# Substitutions in a nanobody against a GxxExxY protein

The target was a GxxExxY protein from Bacteroidota, possibly a single domain of it: MKTENKIQYLTYLDVRIYDQHLMLIEAKGYSEHERPGVPKLVPAHQIGHRSKERILELDFINQPVGDSKKEKVTFDIKIVIDLGKLPDNLMGVKVIAEENADIILI

The starting nanobody, numbered sequentially along its chain: DVQLVESGGGLVQPGGSLRLSCAYSGSISSRQIMDWYRQAPGKERELVAGISRNSRTGADSTNYADSVKGRFTISRDSAKNTVYLQMNSLKPEDTAVYYCNALVLSPRDTYNYWGQGTQVTVSS

Predicted starting complex, target first:
């Protein structure tokens, strides 16, 4: 059984623009009582529907792998997004964990 | 609370220039986007230009609507708590009420503040 759970705490966020083409996002966090899994950053809203969006909002989630017992788990993810696939008016990225969030303006 | 007051609008001939100012009161956090919007009669309000401060470098980041690129320049004077829109090579289609907007960002909330607007009319 797979369930997606918001990671409890965001502890690090960095967002960079590379060569006018790419957005690099690095996020780190932890959950006190969670199954190990694959961290992901997923849009909180449908991006194409909100083409005039100023801030890209991403949920920081864990996709558990297997039936491991819950424990304290740390997460580290780095993703690259083609800027051409994002709304033209973005000026920042917000990453949302269960208990906190952070915002980087680009 | 943030208050925004626009000024600098007026009547100008095609090809002319105007500089709009947006004075803001209060202490705005470093996490905000300052925008100029405009609304012509019978049309929807549209983004014209925006300015924010890059979180990594502290430098200004700007963007522009395609219809104004190369003609309009947004800038900020933080010492004067003022954002400017320099409008050059004005055209009749630039006629609108221009609004200053502050989008103030926090982890829990996003706040929108609007000025009352300043009229720009481009006419022979």
């Amino acid at each position: 059984m797979k369930t997606e759970n918001k990671i409890q705490y965001l502890t690090y966020l960095d967002v960079r623009i590379y060569d006018q083409h790419l957005m690099l996002i690095e996020a780190k966090g932890y959950s006190e009582h969670e199954r190990p899994g694959v961290p992901k950053l997923v849009p909180a809203h449908q991006i194409g529907h909100r083409s005039k969006e100023r801030i890209l909002e991403l949920d920081f989630i864990n996709q558990p792998v297997g039936d491991s017992k819950k424990e304290k788990v740390t997460f580290d993810i780095k993703i690259v997004i083609d800027l051409g696939k994002l709304p033209d008016n973005l000026m920042g990225v917000k990453v949302i964990a269960e208990e906190n969030a952070d915002i980087i303006l680009i | 609370d943030v208050q925004l007051v626009e000024s600098g609008g007026g009547l100008v001939q095609p090809g002319g220039s105007l500089r709009l100012s947006c004075a803001y009161s209060g202490s705005i956090s470093s996490r905000q986007i300052m925008d100029w919007y405009r609304q012509a009669p019978g049309k929807e309000r549209e983004l014209v230009a925006g300015i924010s401060r890059n979180s990594r470098t502290g430098a200004d980041s700007t963007n522009y609507a395609d219809s104004v690129k190369g003609r309009f320049t947004i800038s900020r004077d933080s010492a004067k708590n003022t954002v400017y829109l320099q409008m050059n090579s004005l055209k009749p289609e630039d006629t609108a009420v221009y609004y200053c907007n502050a989008l103030v960002l926090s982890p829990r909330d996003t706040y929108n503040y609007w000025g009352q607007g300043t009229q720009v009319t481009v006419s022979s």

All structures and outcomes here came from computational prediction, and none was measured in an experiment.

Round 1. The nanobody received p.Ile33Met in CDR1, p.Arg56Tyr in CDR2 and p.Ser106Lys in CDR3, and ranked far worse than the starting design, which remained the parent. Ile33 had rested against target Arg54 and Met91, while Arg56 had formed a salt bridge with target Asp14, something tyrosine cannot do. The variant could not be placed reliably, leaving the cause uncertain.

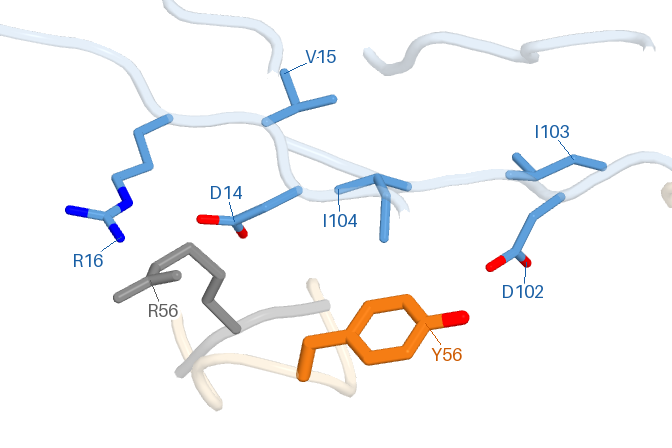
The p.Arg56Tyr substitution overlaid on the parent's pose near target Asp14 and Arg16, with the old side chain gray, the new one orange and target residues blue. These views use one predicted model apiece and draw its polar contacts as dashes; the description keeps to bonds found in a majority of the models.

Round 2. In CDR2, p.Ser55Thr was predicted to be neutral and was not kept. Like serine, threonine touched target Ile104 and hydrogen-bonded to the backbone of Leu105, though it no longer packed against Leu105. Those preserved bonds may explain the tolerance.

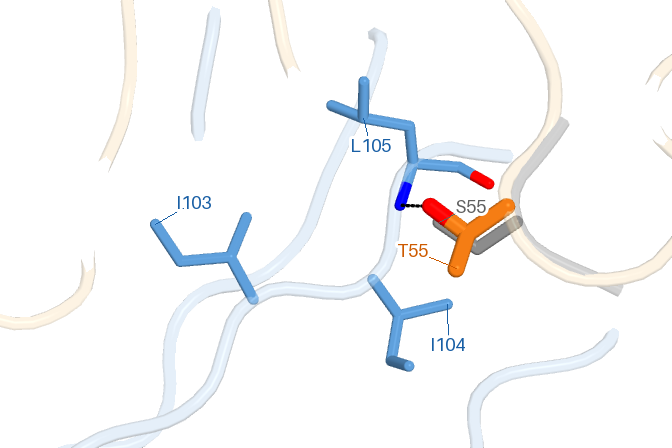
The p.Ser55Thr substitution beside target Ile104 and Leu105.

Round 3. Combining p.Ile33Pro, p.Ser55His and p.Leu103Phe had a strongly negative predicted effect. No dependable complex emerged. Proline could have distorted CDR1, histidine could have crowded target Leu105, or phenylalanine could have fitted poorly where CDR3's Leu103 had met target Arg54.

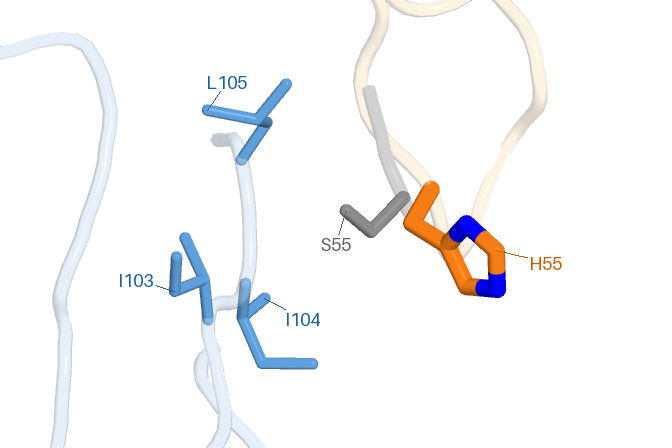
The p.Ser55His substitution overlaid on the parent's pose near target Ile104 and Leu105.

Round 4. A variant with p.Ile33Phe, p.Ile51Val and p.Arg53Trp ranked much worse, with no trustworthy pose. Ile51 and Arg53 in CDR2 had only grazed the target, whereas Ile33 had sat against target Arg54 and Met91. An aromatic ring might have been too bulky there, but no substitution was isolated.

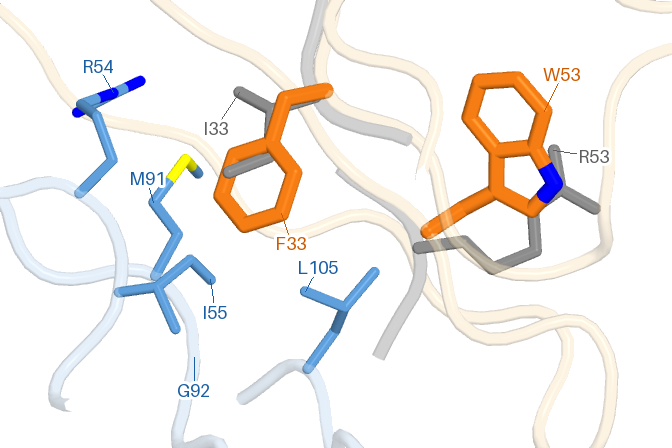
The p.Ile33Phe and p.Arg53Trp substitutions overlaid on the parent's pose near target Arg54, Met91 and Leu105.

Round 5. Together, p.Ser30Ala, p.Gly50Leu and p.Pro107Leu were predicted to be highly deleterious. The binding mode became uncertain. In CDR3, Pro107 had touched target Ala101 and hydrogen-bonded through its backbone to Lys94, so losing its rigidity may have hurt. So might adding bulk at Gly50, close to target Arg54 and Met91.

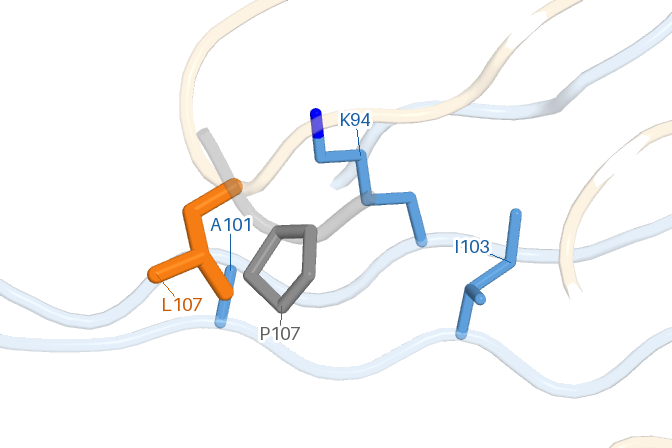
The p.Pro107Leu substitution with target Lys94, Ala101 and Ile103.

Round 6. The pair p.Asp35Gln and p.Ser106Met ranked far below the parent. Asp35 in CDR1 had formed a salt bridge with target Arg54, while Ser106 had only skimmed the surface. Losing the charge was a plausible cause, though the variant had no reliable pose to check.

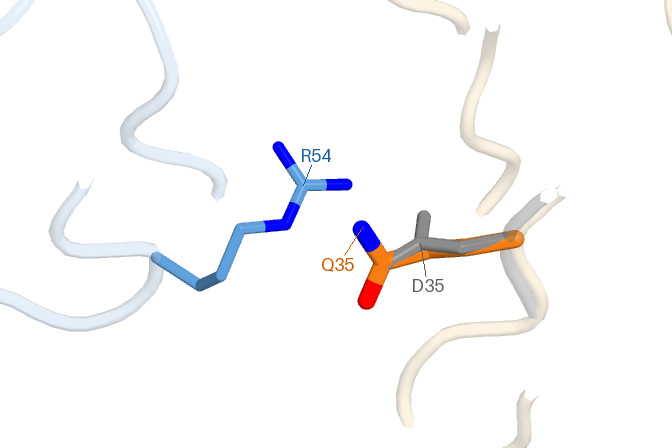
The p.Asp35Gln substitution overlaid on the parent's pose beside target Arg54.

Round 7. For p.Arg31Tyr with p.Ser55Ile, the predicted effect was sharply negative. Tyrosine removed the charge that had paired CDR1's Arg31 with target Asp102, and isoleucine removed the hydroxyl beside the backbone of target Leu105. Either could have mattered, and the resulting complex was too uncertain to interpret.

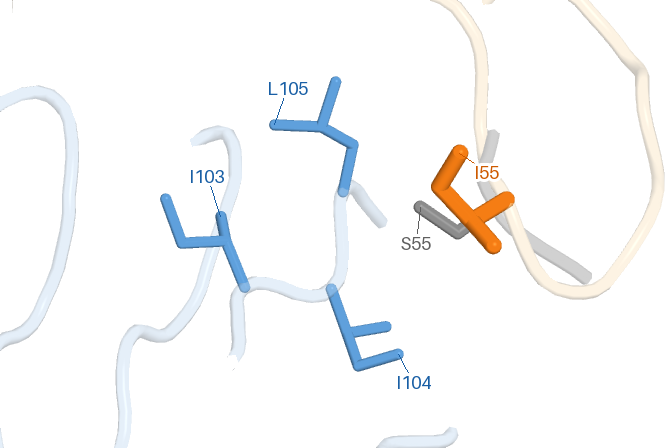
The p.Ser55Ile substitution overlaid on the parent's pose near target Ile104 and Leu105.

Round 8. With p.Asn54Met in CDR2, the design ranked about the same, so the starting design stayed the parent. Both side chains lay against target Ile106, suggesting that this contact did not need a polar group. Framework Arg45 also came near the like-charged target Arg50.

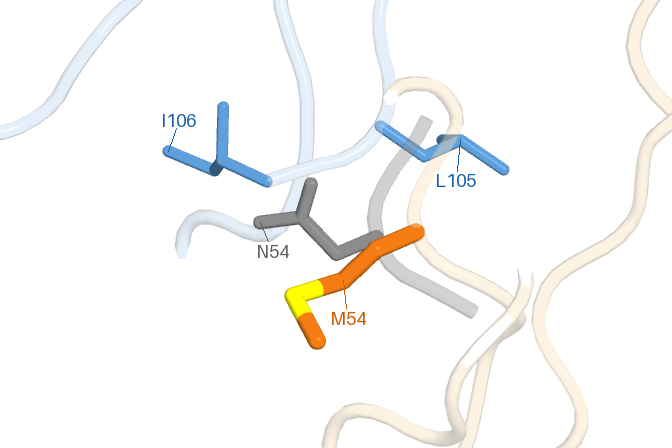
The p.Asn54Met substitution beside target Leu105 and Ile106.

Round 9. The CDR3 substitution p.Asn112Asp ranked better and became the new parent. Asparagine had made no consistent contact, but the similarly sized, negatively charged aspartate formed a salt bridge with target Arg50, the likely source of the gain. Binder Ile33 also reached target Ile55, and binder Leu103 reached Ser51.

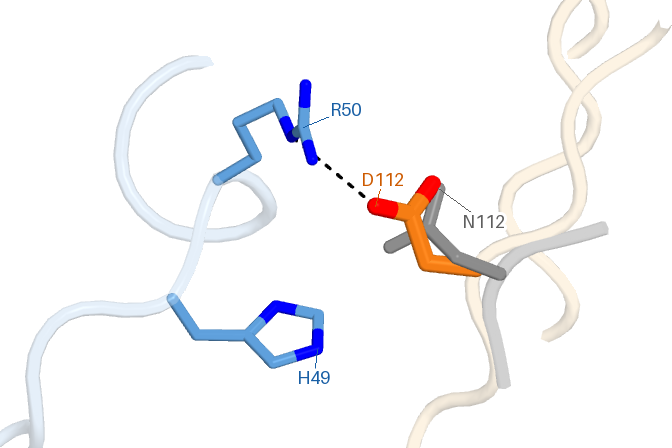
The p.Asn112Asp substitution with target His49 and Arg50.

Round 10. On its own, p.Arg31Phe was predicted to be strongly deleterious. In the parent, arginine had bridged to target Asp102 and hydrogen-bonded to the backbone of Ile103. Phenylalanine merely leaned against Ile103, and binder Asn54 lost touch with target Ile106. Nonpolar contact apparently could not replace those polar interactions.

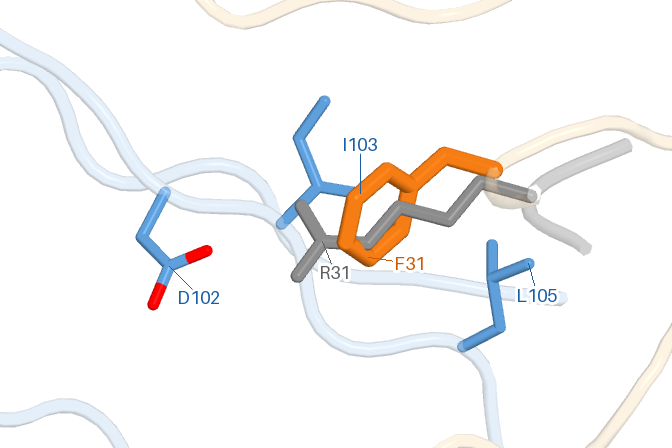
The p.Arg31Phe substitution among target Asp102, Ile103 and Leu105.

Round 11. The predicted effect of p.Ser30Asn, p.Arg31Lys and p.Ser55Asp was positive, and all three were carried forward. Lys31 gave up the salt bridge to target Asp102 but kept the bond to Ile103's backbone and packed against Ile103 and Leu105. Asp55 preserved serine's contacts, position 30 still made no steady contact, and binder Thr110 met target His49. The credit could not be divided, but the Asp102 bridge seemed dispensable.

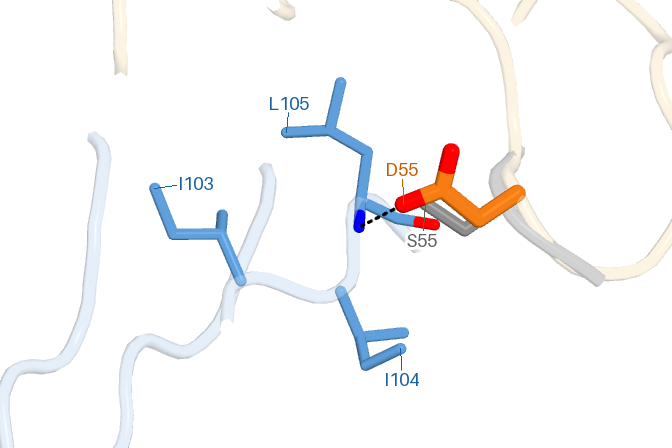
The p.Ser55Asp substitution beside target Ile104 and Leu105.

Round 12. Adding p.Asp35Asn and p.Arg56Leu made the design rank far worse. It could no longer be docked convincingly. Both substitutions removed charges, which had paired with target Arg54 and Asp14 respectively. That echoed rounds 6 and 1, although neither position was ever changed alone.

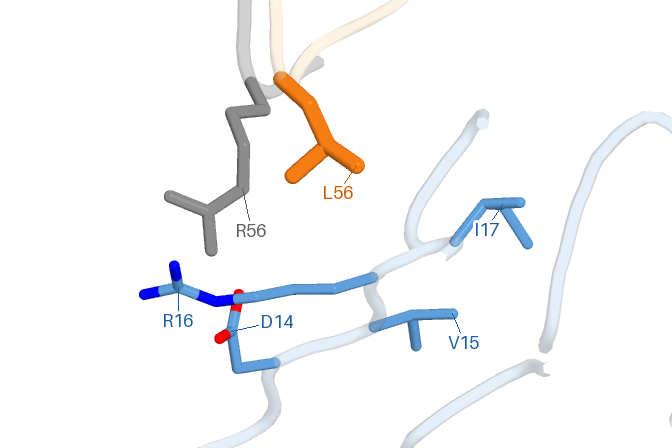
The p.Arg56Leu substitution overlaid on the parent's pose near target Asp14 and Arg16.

Round 13. Tried singly, p.Leu103Phe was predicted to be deleterious. The ring touched target Ser51 and Arg54 just as leucine had. Elsewhere, framework Asn63 gained a bond to the backbone of target Asn89, and binder Thr110 left His49. These contacts did not clearly explain the decline.

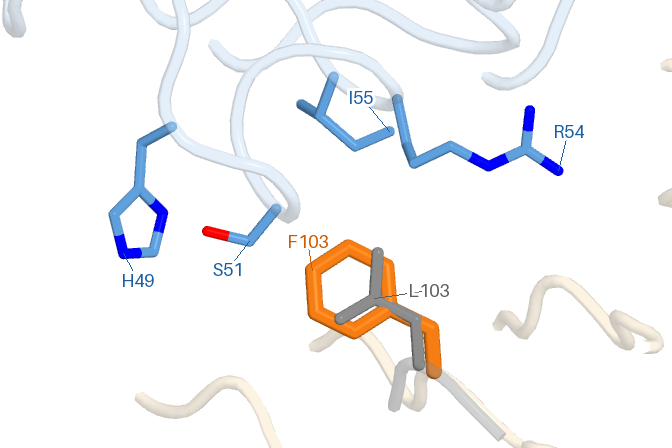
The p.Leu103Phe substitution near target Ser51 and Arg54.

Round 14. In CDR2, p.Ser52His ranked worse. Serine had touched only target Met91, whereas histidine also reached Leu105 and Ile106 and bonded to the latter's backbone. Despite further gains elsewhere, binder Ser61 lost its own bond to that backbone and Ile33 lost Met91. The larger side chain may have displaced useful neighbors.

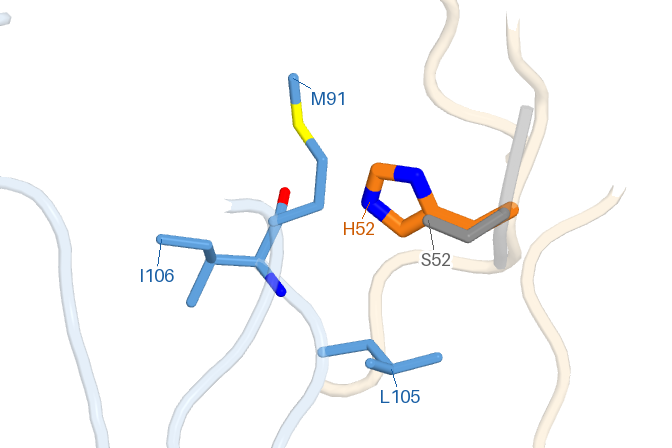
The p.Ser52His substitution among target Met91, Leu105 and Ile106.

Round 15. The combination of p.Arg53His and p.Ser106Gly had a negative predicted effect. Position 53 stayed marginal, but glycine lost the backbone hydrogen bond that Ser106 made to target Lys94 in this parent. Neighboring Pro107 lost its Lys94 bond too, and traded packing against target Ala101 for a backbone bond to it. Glycine's flexibility may have let CDR3 shift, though it was not tested separately.

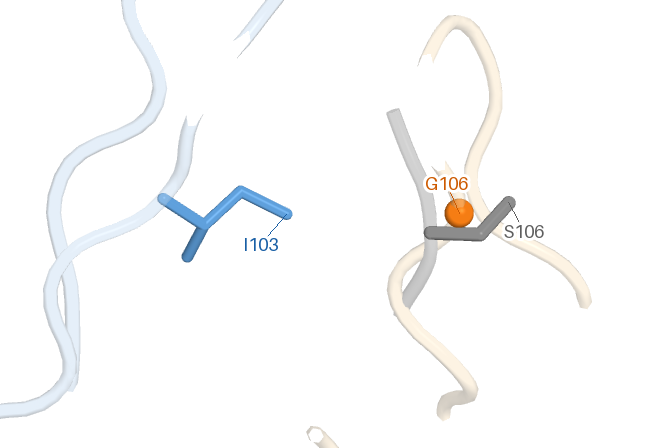
The p.Ser106Gly substitution beside target Ile103.

Round 16. With p.Ser29Gly in CDR1 and p.Asn101Thr in CDR3, the design ranked better, and both were kept. Neither original residue had held a steady contact, nor did Gly29, but Thr101 hydrogen-bonded to target Arg50. Binder Asp35 gained a salt bridge to that arginine and Leu103 packed against it, while Asn63 bonded to target Arg54 and Thr110 left His49. Fuller engagement of Arg50 probably helped, though a contribution from glycine could not be excluded.

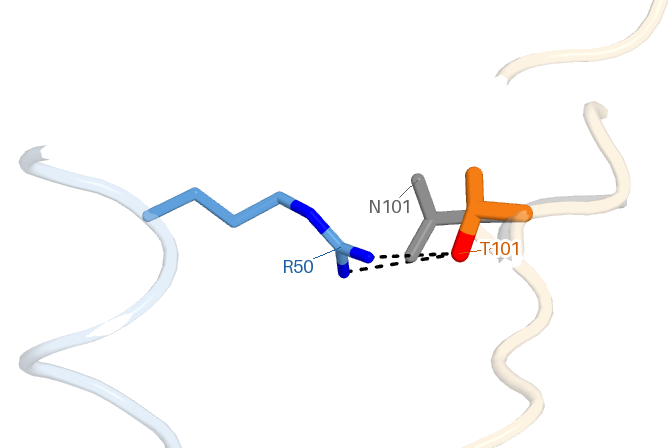
The p.Asn101Thr substitution beside target Arg50.

The best design overall came from round 16. It carried p.Ser29Gly, p.Ser30Asn, p.Arg31Lys, p.Ser55Asp, p.Asn101Thr and p.Asn112Asp, and ranked far better than the start, with a confidently predicted interface.

Final sequence: DVQLVESGGGLVQPGGSLRLSCAYSGSIGNKQIMDWYRQAPGKERELVAGISRNDRTGADSTNYADSVKGRFTISRDSAKNTVYLQMNSLKPEDTAVYYCTALVLSPRDTYDYWGQGTQVTVSS

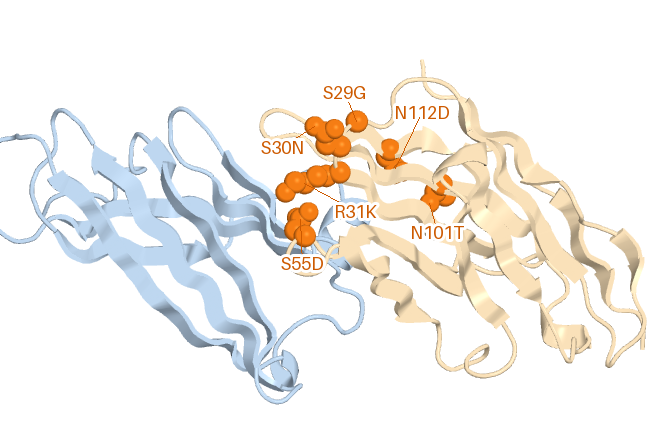
The final complex, with the target pale blue, the binder pale orange and side chains that differ from the start as orange spheres.

The predictions favored a binder that surrounded the target's helical Arg50 and Arg54 with acidic and hydrogen-bonding groups. Binder Asp35 paired with both arginines, Asp112 and Thr101 engaged Arg50, and Tyr37, Leu47, Leu103 and Trp114 supplied packing around the pair.

Along the target's stretch from Ile103 to Ile106, they favored backbone hydrogen bonds, made by a long, positive side chain at binder position 31 and a small polar one at 55. Aliphatic side chains at binder positions 33 and 105 covered the hydrophobic surface around target Ile55. At the edges, binder Arg56 paired with target Asp14, and the Ser106 and Pro107 backbone held target Lys94.

The predictions disfavored phenylalanine at binder positions 31 and 103, and histidine at 52. On weaker evidence from combined substitutions, they also argued against neutralizing Asp35 or Arg56, or replacing Ile33, Ser106 or Pro107.